A nanobody against a cyanobacterial peptide ABC transporter substrate-binding protein

The nanobody covers a largely hydrophobic patch of beta strands and a more polar loop beside it. This surface belongs to a peptide ABC transporter substrate-binding protein from Cyanobacteriota, and the sequence shown may be one domain of it. All structures and binding effects described here are computed, and none is measured.

Target sequence: MAQEFVSVSTDAPLPSVASQMQPPAPPNRECLKHILIGSPQVVRSTIHNLHVRGYAEVTAWSPLQPTTNPGEVMSVLLRYVVRE

Starting nanobody, numbered sequentially along the chain: EVQLVESGGGLVQPGRSLTLSCAASGFTISMATLGWYRQAPGKQRELVAAIVLDLPMYADSVKGRFTISRDNAKNSIYLQMNSLRPEDTALYYCAATDWGTREEYWGQGTQVTVSS

On the target's strands, binder Met31 rests against Leu78, Val52 against Met74, and Leu53 against Lys33, Ile35, Val76 and Leu78. Binder Met57 and Trp99 bridge the strands and the loop, while Thr33, Leu47, Tyr58, Thr97 and Arg102 engage the loop itself. Each design is made from the best so far, the incumbent, and compared with it.

The first design combines D54W and Y58L in CDR2 and is predicted to bind about as well as the start. Neither side chain at position 54 holds a steady contact. Leu58 only grazes target Thr68, with which Tyr58 makes a backbone hydrogen bond. The binder shifts, gaining a hydrogen bond from its Tyr37 to target Gln65 but losing contacts such as that of its Met31 with target Leu78, so gains and losses may cancel.

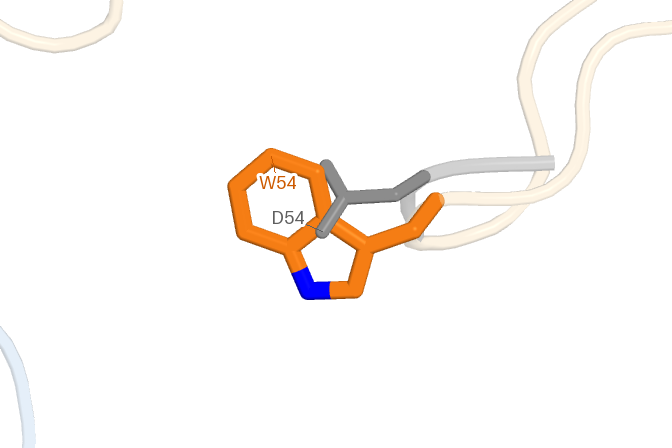
D54W, with the old side chain gray and the new one orange; target residues, blue in close-ups, are too distant to appear. Only one of the repeated predictions is pictured each time, with dashes for its possible hydrogen bonds; the discussion ignores those that don't recur across predictions.

The CDR3 swap T97S is predicted to weaken binding. Thr97 lies against target Pro63 and Gln65 and hydrogen-bonds to the latter. Serine keeps the hydroxyl but lacks the methyl group, which may help seat the residue. The variant cannot be placed reliably, so its contacts are unknown.

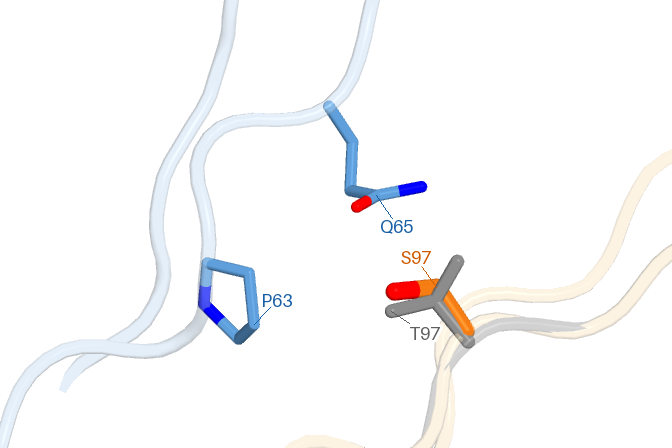
T97S laid onto the earlier pose, beside target Pro63 and Gln65.

With D54E, predicted binding is essentially unchanged. The pose moves, but the longer acidic side chain in CDR2, like the shorter one, finds no lasting partner.

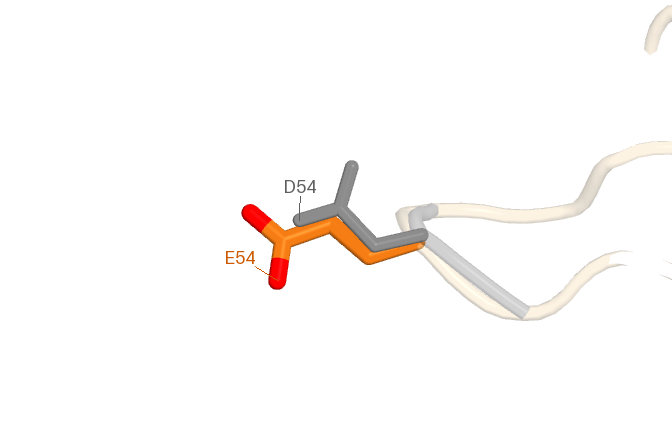
D54E, with no target residue near enough to draw.

The modelled interface improves with Y58T, and this design becomes the incumbent. The backbone hydrogen bond to target Thr68 persists as the binder shifts. A small, branched side chain may suit this part of CDR2 better than an aromatic ring, although the contacts do not show why.

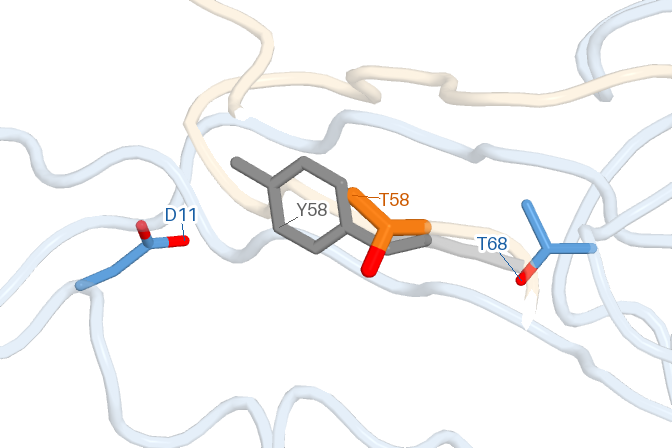
Y58T with target Asp11 and Thr68.

Made on the new incumbent, D54E is level by the score and is not kept. Neither acid engages the target steadily.

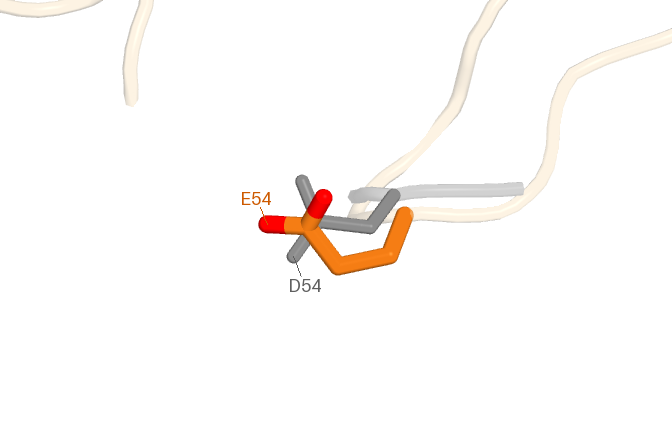
D54E, with the old binder laid onto the new pose and no target residue in range.

The CDR2 swap P56A is predicted to bind worse. Neither residue has a stable target contact, yet the binder moves. It gains contacts with Pro63, Gln65 and Thr68 on the target loop, while its Met31 leaves target Leu78 and its Leu53 leaves target Lys33 and Ile35. In this design, the added loop contacts apparently fail to repay the loss on the strands.

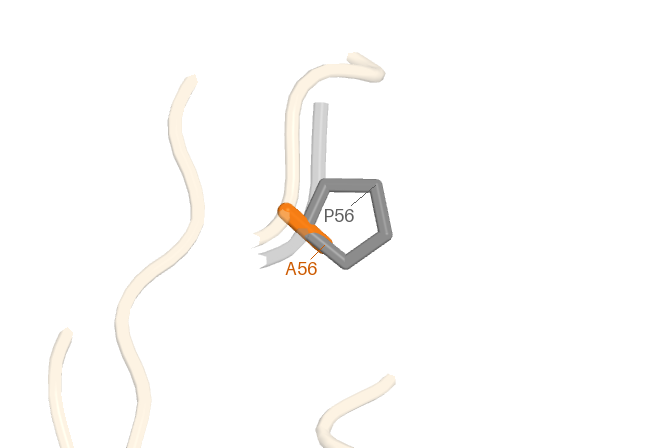
P56A, with no target residue close enough to show.

With T33Q in CDR1, the modelled interface deteriorates. Thr33 sits against target Gln65, and the variant has no dependable pose. The longer, more flexible glutamine may fit poorly where a compact side chain meets the loop.

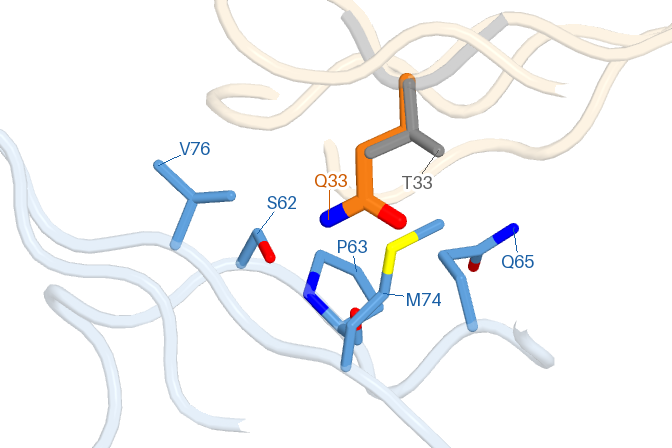
T33Q laid onto the earlier pose, with target Ser62, Pro63, Gln65, Met74 and Val76.

Together, L53I in CDR2 and R102I in CDR3 are predicted to bind far more weakly. In the incumbent, Leu53 spans the strand patch, while Arg102 lies against target Pro63 and hydrogen-bonds to the backbone of target Trp61. Isoleucine branches earlier than leucine and cannot supply arginine's side-chain hydrogen bond. No reliable pose emerges, and either swap or both could be responsible.

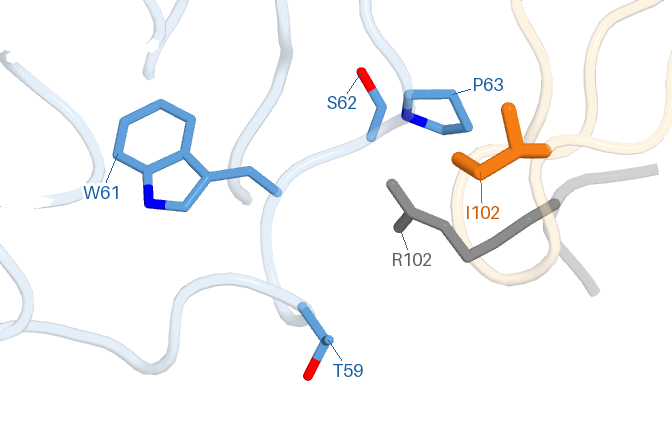
R102I laid onto the earlier pose, with target Thr59, Trp61, Ser62 and Pro63.

M57V is far inferior by the score. Met57 in CDR2 reaches Thr67 and Thr68 on the target loop and Met74 on a strand. The variant's placement is uncertain, but valine is plausibly too short and stiff to span these residues.

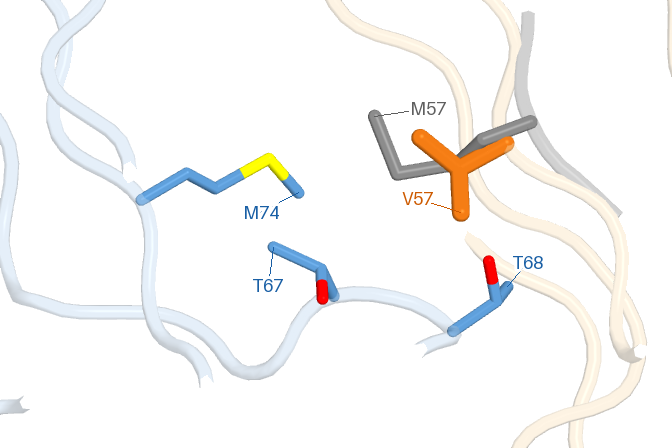
M57V laid onto the earlier pose, with target Thr67, Thr68 and Met74.

Pairing M57T with R102T is predicted to weaken binding greatly, and no trustworthy pose results. Threonine probably lacks both methionine's reach toward target Met74 and arginine's reach toward the backbone of target Trp61. The two costs cannot be separated here.

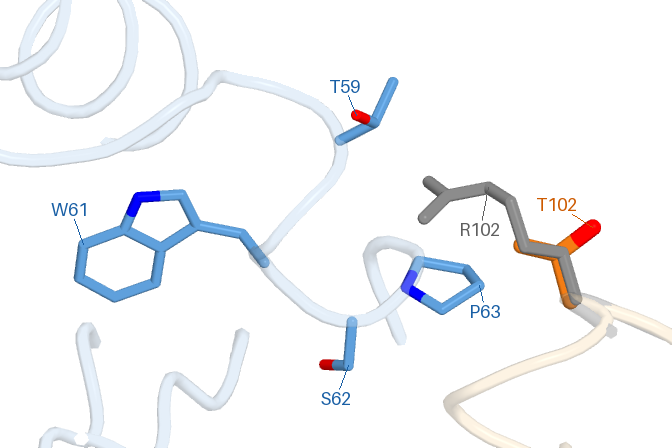
R102T laid onto the earlier pose, near target Thr59, Trp61, Ser62 and Pro63.

The design with T101S in CDR3 is predicted to bind more tightly and becomes the incumbent, retaining Thr58. Neither threonine nor serine at position 101 touches the target consistently, so the contacts leave the gain unexplained.

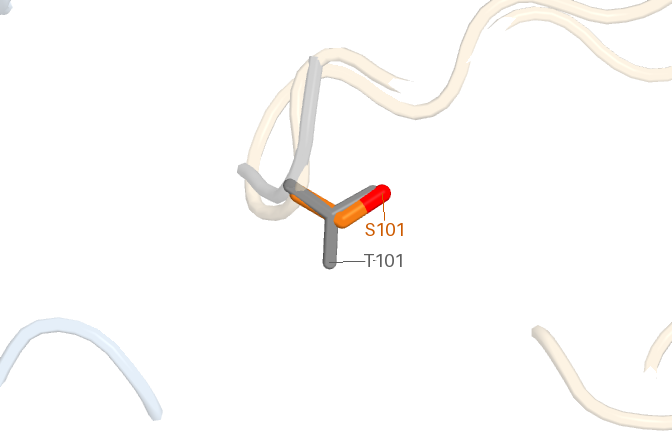
T101S, with no target residue within drawing distance.

When P56A and T97S come together, the modelled interface deteriorates sharply. Position 56 still has no steady partner. Ser97 stays against target Pro63 but loses both the packing and the hydrogen bond with Gln65. In the shifted pose, binder Leu53 also loses target Ile35, and new contacts from binder Trp99 and Arg102 do not appear to compensate.

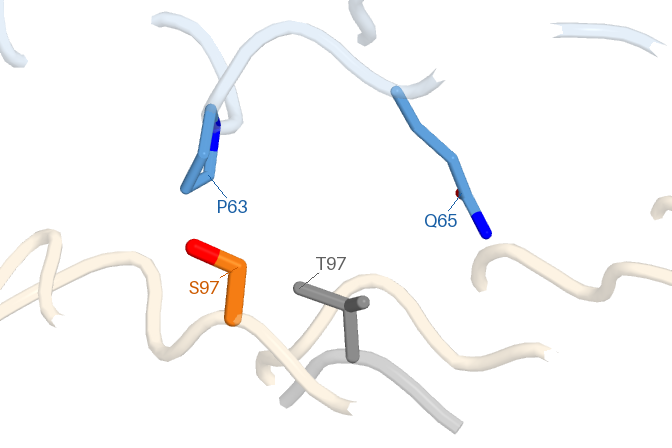
T97S with target Pro63 and Gln65.

T97S alone, on the same incumbent, is predicted to bind worse. This time the pose shifts so that Ser97 keeps its packing and hydrogen bond with target Gln65 but gives up Pro63. Serine thus holds one partner or the other, which suggests that threonine's methyl group helps it hold both.

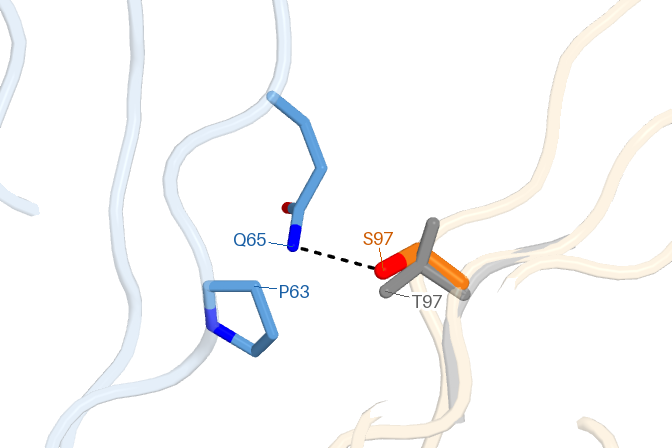
T97S beside target Pro63 and Gln65, with the old binder laid onto the new pose.

Applied to this incumbent, D54E leaves predicted binding about the same and is set aside. Asp54 now brushes target Lys33, whereas glutamate has no steady contact. Despite the opposite charges, that encounter seems to contribute little.

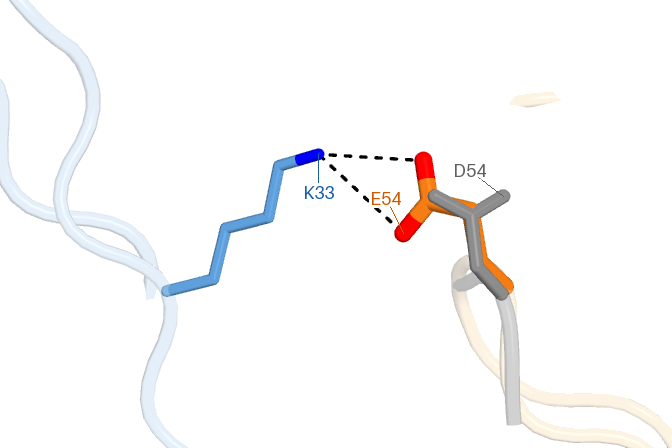
D54E with target Lys33.

The combination of M31D and T58Y is predicted to bind far worse. Asp31 in CDR1 loses methionine's contact with target Leu78, as might be expected of a short, charged group facing a hydrocarbon side chain. Tyr58 keeps the backbone hydrogen bond to target Thr68, while binder Leu47 loses target Pro66. Because T58Y undoes an earlier gain, the decline cannot be assigned to Asp31 alone.

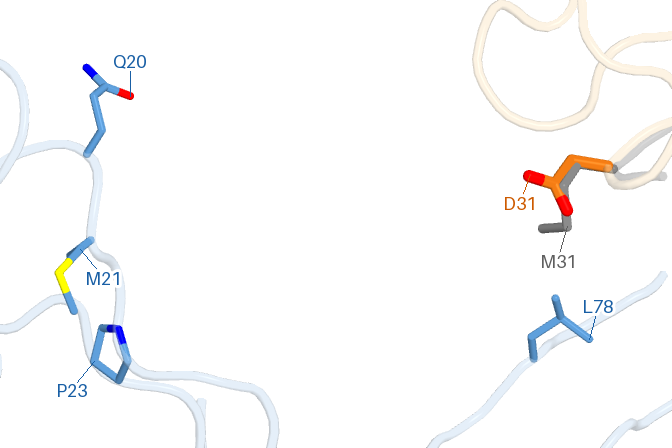
M31D with target Gln20, Met21, Pro23 and Leu78.

A design carrying I29V in CDR1 and P56A in CDR2 is superior by the score, and both swaps pass into the incumbent. Neither position has a steady target contact before or after, but binder Arg102 gains a hydrogen bond to the backbone of target Thr59. That bond also appears in inferior Ser97 designs, so it is at most a partial explanation. P56A alone is unfavorable on an earlier incumbent and I29V is never tested alone, so the credit belongs to the pair in this setting.

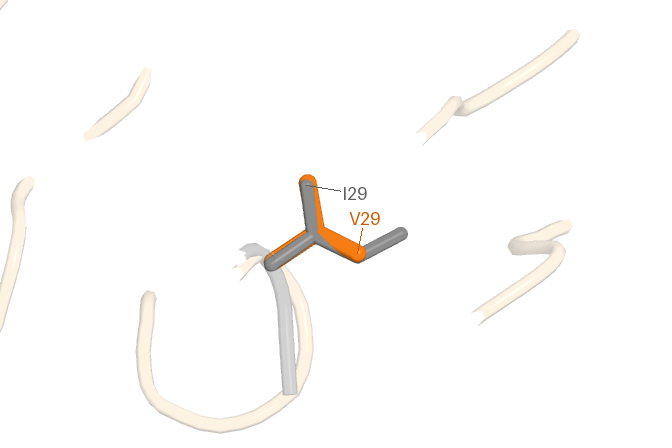
I29V, with no target residue near enough to appear.

E104N in CDR3 makes no appreciable difference to predicted binding, and the incumbent stands. The pose shifts, but acid and amide alike only skim target Gln65, suggesting that the charge matters little here.

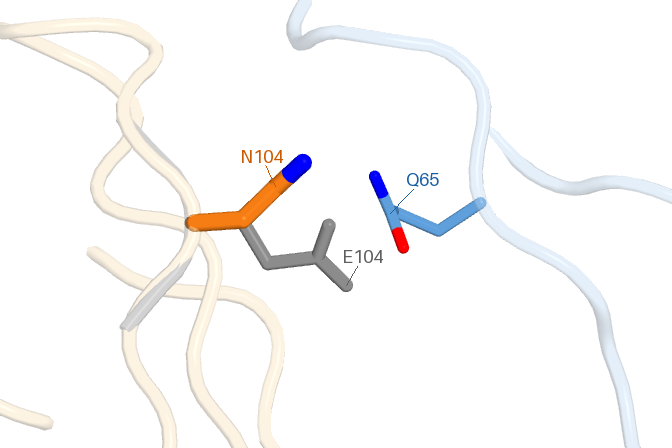
E104N beside target Gln65, with the old binder laid onto the new pose.

The best design overall carries I29V, P56A, Y58T and T101S. It is predicted to bind far better than the start, and its interface is modelled with confidence.

Final nanobody: EVQLVESGGGLVQPGRSLTLSCAASGFTVSMATLGWYRQAPGKQRELVAAIVLDLAMTADSVKGRFTISRDNAKNSIYLQMNSLRPEDTALYYCAATDWGSREEYWGQGTQVTVSS

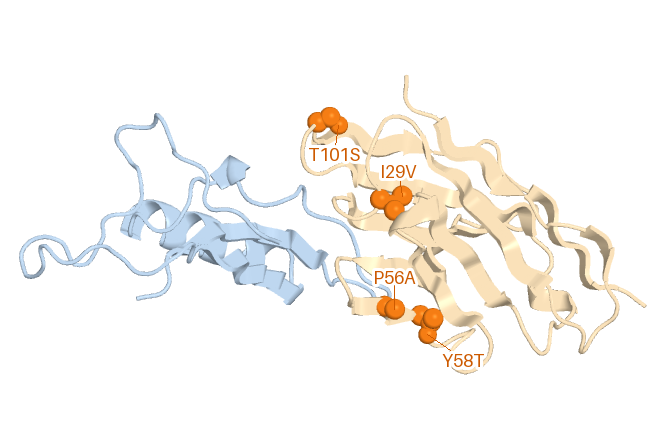
The final complex, with the target pale blue, the binder pale orange and side chains that differ from the start as orange spheres.

The predictions favor a binder that covers the target's strands with hydrophobic side chains. In the final design, binder Met31 meets target Leu78, Val52 meets Met74, Leu53 and Leu55 share Ile35, and Trp99 covers Val76 and Leu78. A long, flexible Met57 links strand to loop. Along that loop, the favored binder has Leu47 against target Pro66 to Thr68, a compact Thr33 against Gln65, Thr97 holding both Pro63 and Gln65, and Thr58 making a backbone hydrogen bond with Thr68. Its Arg102 supplies a long hydrogen-bond donor to the target backbone at Thr59 and Trp61.

The predictions disfavor valine at binder position 57, glutamine at 33 and serine at 97. Aspartate at 31, isoleucine at 53 and shorter replacements for Arg102 are also suspect, though they are seen only in paired swaps. Positions 54 and 104 tolerate the changes tried. The predicted gains come from smaller side chains at positions that do little direct packing, with the main contact residues left in place.